# A minibinder against a Herpetosiphon HAD-superfamily hydrolase

One helical arginine on the target offers a binder a salt bridge, a hydrogen bond and a packing surface all at once. The target is a Herpetosiphon HAD-superfamily hydrolase (subfamily IA, variant 3), and the binder is a helical design of 65 residues. All structures and binding changes here are computed predictions, not laboratory measurements.

Target sequence: MTQAILFDWGGVFNPQHESLDGYRSIAQRYGHSAESLYALLYNGDEWRQARIGELTSQAYWSSMQQKLGVTGELANFMGELFAGEQLNQQMIRIAQVLHRRYRTGLLSNALDDLETILERWQVANLFDVVINSARVGVAKPNPHAFELAVAALGVQIRDIIFIDDKLRNVLAARAFGLPTVHFTTTTALIDELGTLGVLKPHERAMLREEL

Starting binder: MTRYDKLVKAFLEAFGEGNEDRAEKLWDENAPNFTEEELKEIGYRAFDNDELLEKYKEAYKERKQ

The predicted pose of the binder on its target:
């Protein structure tokens, strides 16, 4: 019987961050394709260091600013890079509905500023626990990341549903024994949670009307 | 090559090609054939190795040329 919901952040609540289409416009301004900008930001050694706390977010973004050749204040660079970023409001409502009945957690491959970001968006109260890879020193898909999240939730692993948009993380979690829904769209998630009995019929109907 | 090795290679090939449908089908068809401990080992070998995945991505790009 489900007792807890464990969410990813990026691509689930923050779709701009995880979309190549979201990077096309800004990448062109920096002289990159969407693919090459994404790879610069998220496929390098500095990202791997920063997401496990071996490099601060400030040092990481300063290095990215320098590599992109962007002069001026770091805050202006980051404001430009993330301009127009919006949270998925439907996911926030889904999390609000679930938080009333379930213990909730966040398991994110993120930098050391994640918790500040959650406070700025006023969504920190949706999560009873936050497992930030930069704080705990280990990132998905490493099995230890899932182990730490399960321990922090304090329920049996079989009673958790993990939600993540990256298939490597989904399959790694399933291989660890963590029941997992592969997030694609909020519509698909609402339907899957309804099928699993996690959302009640009236909750499913209400959330579907907002689409 | 063991059945673990074959499945690990198949996952790495699918991810290297960007073929998520194949990766998901591989899981659905094969996961029931393994114990919980075997699945943990497959997960460690197939999903938690960025350097190896990059080799498969490069090999796929060379084959397409």
């Amino acid at each position: 019987m489900t007792q807890a919901i464990l969410f990813d952040w990026g691509g689930v609540f923050n779709p701009q961050h995880e979309s190549l289409d979201g990077y096309r416009s800004i990448a062109q301004r920096y002289g990159h394709s969407a693919e090459s900008l994404y790879a610069l930001l998220y496929n390098g050694d500095e990202w791997r260091q920063a997401r496990i706390g071996e490099l601060t977010s400030q040092a990481y973004w300063s290095s990215m600013q320098q590599k992109l050749g962007v002069t001026g204040e770091l805050a202006n660079f980051m404001g430009e890079l993330f301009a127009g970023e919006q949270l998925n409001q439907q996911m926030i409502r889904i999390a609000q509905v679930l938080h009333r009945r379930y213990r909730t957690g966040l398991l994110s491959n993120a930098l050391d500023d994640l918790e500040t970001i959650l406070e700025r968006w006023q969504v920190a109260n949706l999560f009873d626990v936050v497992i930030n890879s930069a704080r705990v020193g280990v990132a998905k898909p490493n099995p230890h990341a899932f182990e730490l999240a399960v321990a922090a939730l304090g329920v049996q692993i079989r009673d958790i549903i993990f939600i993540d948009d990256k298939l490597r993380n989904v399959l790694a979690a399933r291989a660890f024994g963590l029941p997992t829904v592969h997030f694609t769209t909020t519509t698909a998630l609402i339907d899957e949670l309804g099928t699993l009995g996690v959302l009640k019929p009236h909750e499913r109907a209400m959330l579907r009307e907002e689409l | 090559m063991t059945r673990y090795d074959k499945l690990v290679k198949a996952f790495l090939e699918a991810f290297g090609e960007g073929n998520e449908d194949r990766a998901e089908k591989l899981w659905d068809e094969n996961a029931p054939n393994f114990t919980e401990e075997e699945l943990k080992e497959i997960g460690y070998r197939a999903f938690d190795n960025d350097e190896l995945l990059e080799k498969y991505k490069e090999a796929y790009k060379e084959r397409k040329q």

That arginine, Arg168, sits beside a hydrophobic patch formed by target Leu167, Leu171, Ala172, Ala175 and Phe176. The starting binder covers much of the patch with Phe11, Phe15, Trp27 and Phe47. Each mutant is built on and compared with the template, meaning the best design so far.

## The edges of the hydrophobic patch

Predicted binding strength for the E20D mutant is lower than for the template. In binder helix 2, Asp20 packs against target Leu167 as Glu20 does, but binder Phe15 loses its contact with target Leu171. Shortening the acid by one carbon may disturb how neighboring side chains sit.

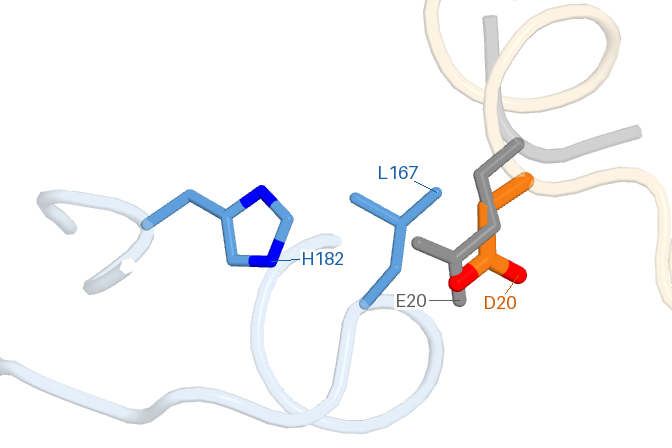
E20D near target Leu167 and His182, with the old side chain in gray, the new one in orange and target residues in blue. In every panel, a dashed line is a polar contact in that particular model; the text follows the consensus of the predictions, so the two can differ.

According to the prediction, the L39M mutant binds far worse than the template. Leu39, in binder helix 3, only grazes target Ala175, whereas methionine rests against it. Binder Phe15 again parts from target Leu171, so the longer side chain may gain its contact at the expense of the wider fit.

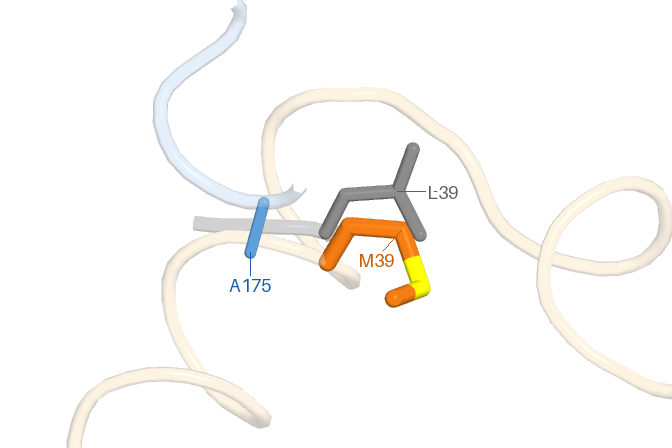
L39M beside target Ala175.

## Around target Arg168

Per the model, F47S probably lowers affinity sharply. Phe47, in binder helix 3, covers target Leu171 and Ala172 while its backbone hydrogen-bonds to Arg168. The serine mutant has no reliable placement on the target, plausibly because a small polar group cannot replace the ring's hydrophobic surface.

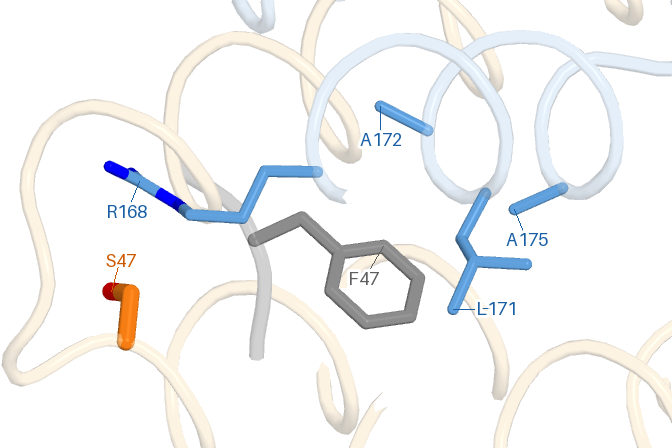
F47S laid onto the template's pose, with target Arg168, Leu171, Ala172 and Ala175.

In the prediction, N49W seems to hurt binding badly. Asn49 lies in a binder loop and makes no lasting target contact, yet the tryptophan mutant cannot be placed with confidence. Contacts do not explain this, although a bulky ring might distort the turn between helices 3 and 4.

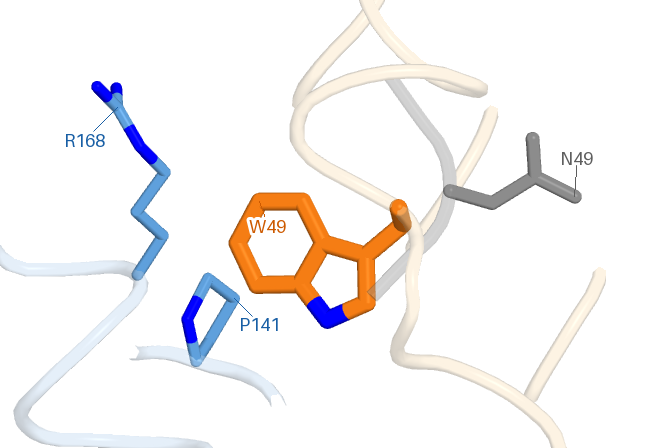
N49W near target Pro141 and Arg168.

Computed binding strength for the D50N mutant is far below the template's. Asp50, in binder helix 4, forms salt bridges with target Arg51 and Arg168, and with asparagine the binding mode becomes uncertain. The two side chains are nearly the same size, which points to the missing charge.

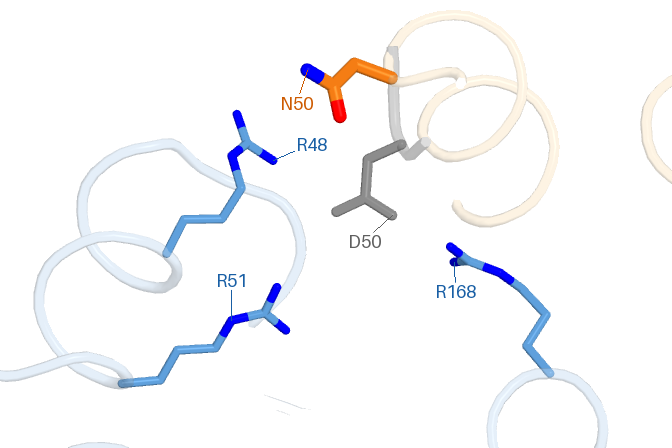
D50N overlaid on the template's pose, with target Arg48, Arg51 and Arg168.

## Along target Leu167 and Leu171

The F15W mutant is predicted to bind much worse than the template. Phe15 reaches from binder helix 1 to target Leu167, Arg168 and Leu171. Tryptophan yields no dependable complex, which suggests that this space does not accept a larger ring bearing a polar group.

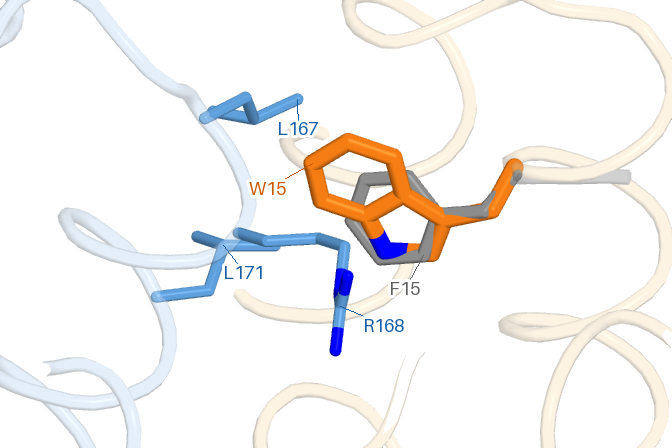
F15W laid onto the template's pose, with target Leu167, Arg168 and Leu171.

Per the model, E24H probably causes a large drop in affinity. Glu24, in binder helix 2, only brushes target Leu167, Arg174 and His182, and the histidine mutant has no well-defined position. Such light contacts explain little, though the acid may complement the positive charge of Arg174.

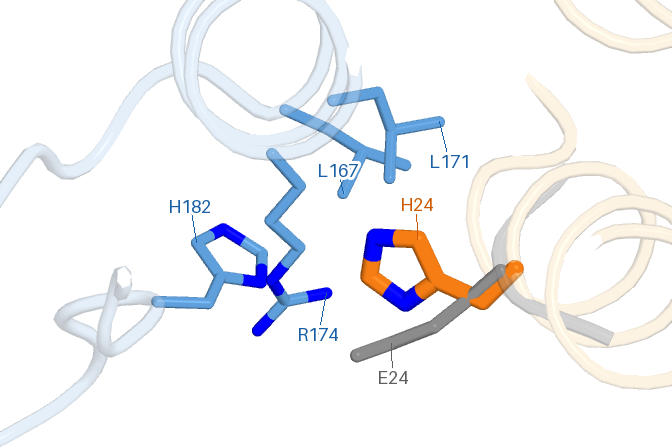
E24H overlaid on the template's pose, with target Leu167, Leu171, Arg174 and His182.

## The target's proline loop

In the prediction, D48A seems to help binding, and this mutant becomes the template. Asp48, in binder helix 3, presses against target Pro141 and Asn142, while alanine just skims those two, Pro143 and Arg168. A methyl group may spare the cost of drawing a carboxylate out of water without a salt-bridge partner.

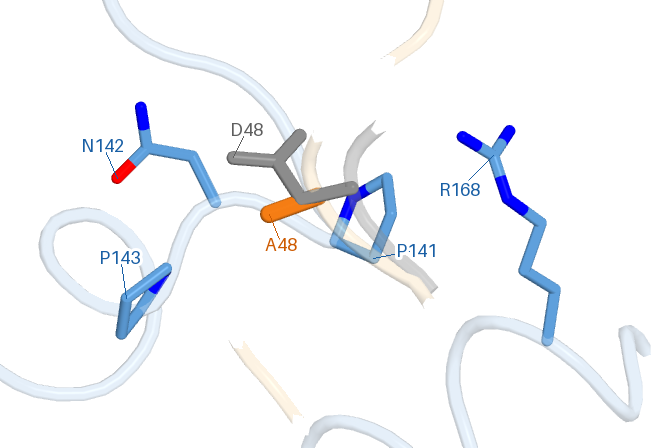
D48A with target Pro141, Asn142, Pro143 and Arg168.

Modelled binding strength for the A48E mutant is lower than for the new template, so Ala48 stays. Glutamate makes fuller contact with target Pro143, but the backbone hydrogen bond between binder Lys40 and target Ala175 disappears. Both acids rank below alanine, suggesting that this loop prefers a small, uncharged neighbor.

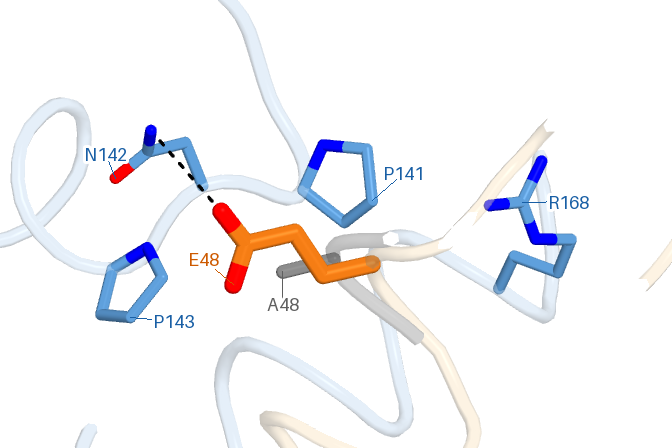
A48E with target Pro141, Asn142, Pro143 and Arg168.

## Binder helix 1

According to the prediction, the Y4I mutant binds better than the template, and Ile4 is carried forward alongside Ala48. Neither tyrosine nor isoleucine holds a steady contact with the target here, so the interface offers no explanation. An effect on the binder's own helix packing is possible.

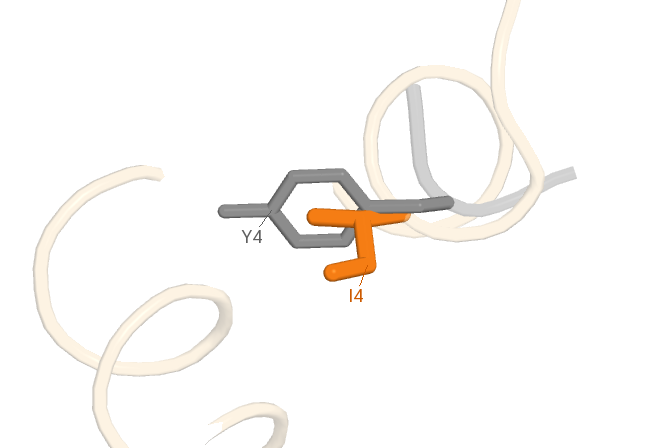
Y4I, with no target residue close enough to be drawn.

Per the model, F15Y probably weakens affinity severely. Where binder Phe15 meets target Leu167, Arg168 and Leu171, tyrosine keeps only the arginine. As with tryptophan, extra bulk and polarity appear poorly suited to the two leucines.

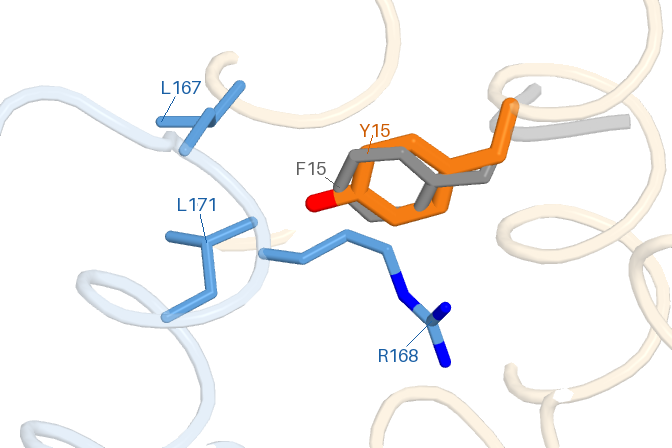
F15Y with target Leu167, Arg168 and Leu171.

## The rim at binder helix 2

In the prediction, E20F seems to hurt binding greatly. The binder adopts a different pose, in which Phe20 lies against target Asn142 and Pro143 instead of Leu167, the partner of Glu20. The new hydrophobic contact therefore belongs to another arrangement and does not reinforce the existing one.

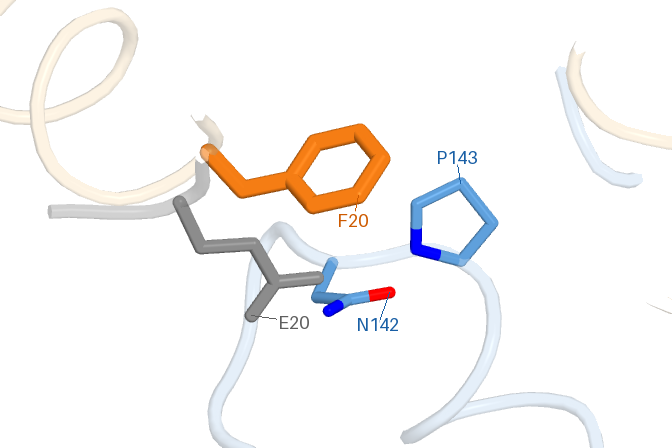
E20F with target Asn142 and Pro143, the template binder laid onto the mutant's pose.

Predicted binding strength for the E20S mutant is far lower than for the template. Serine scarcely reaches target Leu167 and the binder shifts, so that target Arg168 loses both its salt bridge to binder Asp50 and its packing with binder Leu53. Aspartate, phenylalanine and serine all trail glutamate, which suggests that reach and charge both matter here.

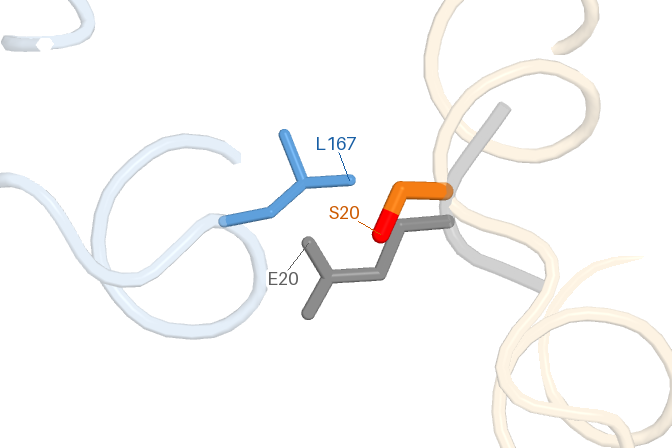
E20S beside target Leu167.

## The arginines and the adjoining helix face

According to the prediction, the D50E mutant binds about as well as the template, which keeps Asp50. Glutamate retains the salt bridge to target Arg168 but not the one to Arg51, and binder Phe47 loses a contact with target Pro141. Read with D50N, this implies that negative charge matters more than exact length.

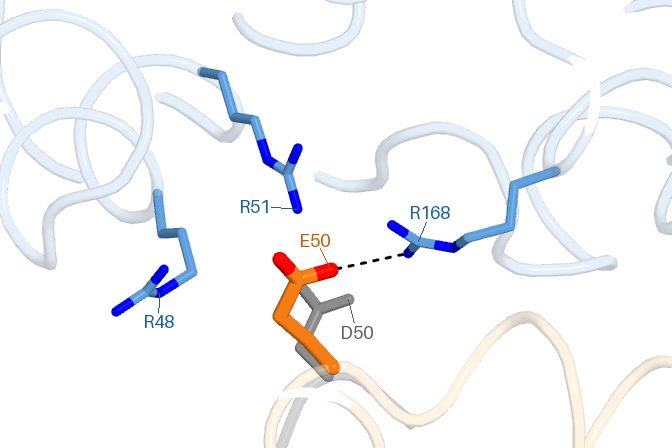
D50E with target Arg48, Arg51 and Arg168.

Per the model, W27F probably reduces affinity by a wide margin. In binder helix 2, phenylalanine touches the same target residues as tryptophan (Leu171, Arg174 and Ala175), but the binder moves on the site. The larger indole may set the spacing that the rest of the interface needs.

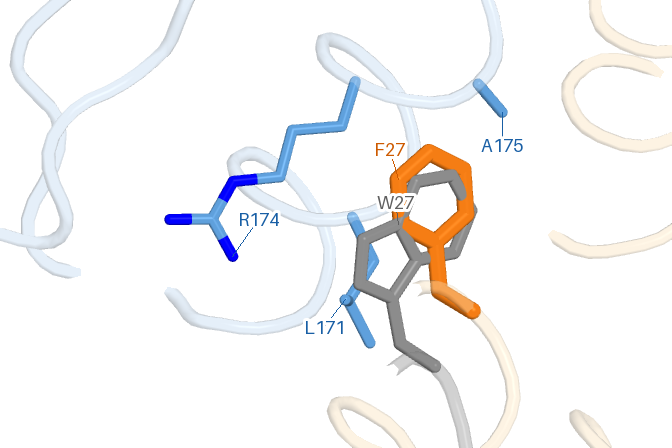
W27F with target Leu171, Arg174 and Ala175.

## The whole interface

The best design carries Y4I and D48A. It is predicted to bind far better than the starting binder, and its interface is modelled with confidence.

Final binder: MTRIDKLVKAFLEAFGEGNEDRAEKLWDENAPNFTEEELKEIGYRAFANDELLEKYKEAYKERKQ

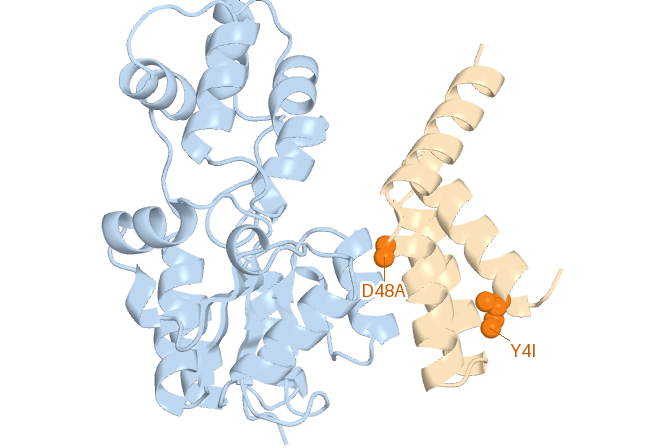
The final complex, with the target in pale blue, the binder in pale orange and the side chains introduced by Y4I and D48A as orange spheres.

## What this target wants from a binder

The predictions favor three aromatic binder residues around target Leu171: phenylalanine at 15, tryptophan at 27 and phenylalanine at 47. They also favor an acid at binder position 50, either aspartate or glutamate, to pair with target Arg168. At the rim, glutamate is the preferred side chain among those tried at binder positions 20 and 24, and alanine at 48 suits the target's proline loop. Away from the interface, isoleucine outranks tyrosine at binder position 4.

The same predictions argue against enlarging the binder's ring at 15, shrinking the side chains at 27 or 47, neutralizing 50 or placing an acid at 48. They also disfavor methionine at 39 and tryptophan at 49, so even binder positions with little or no target contact need care.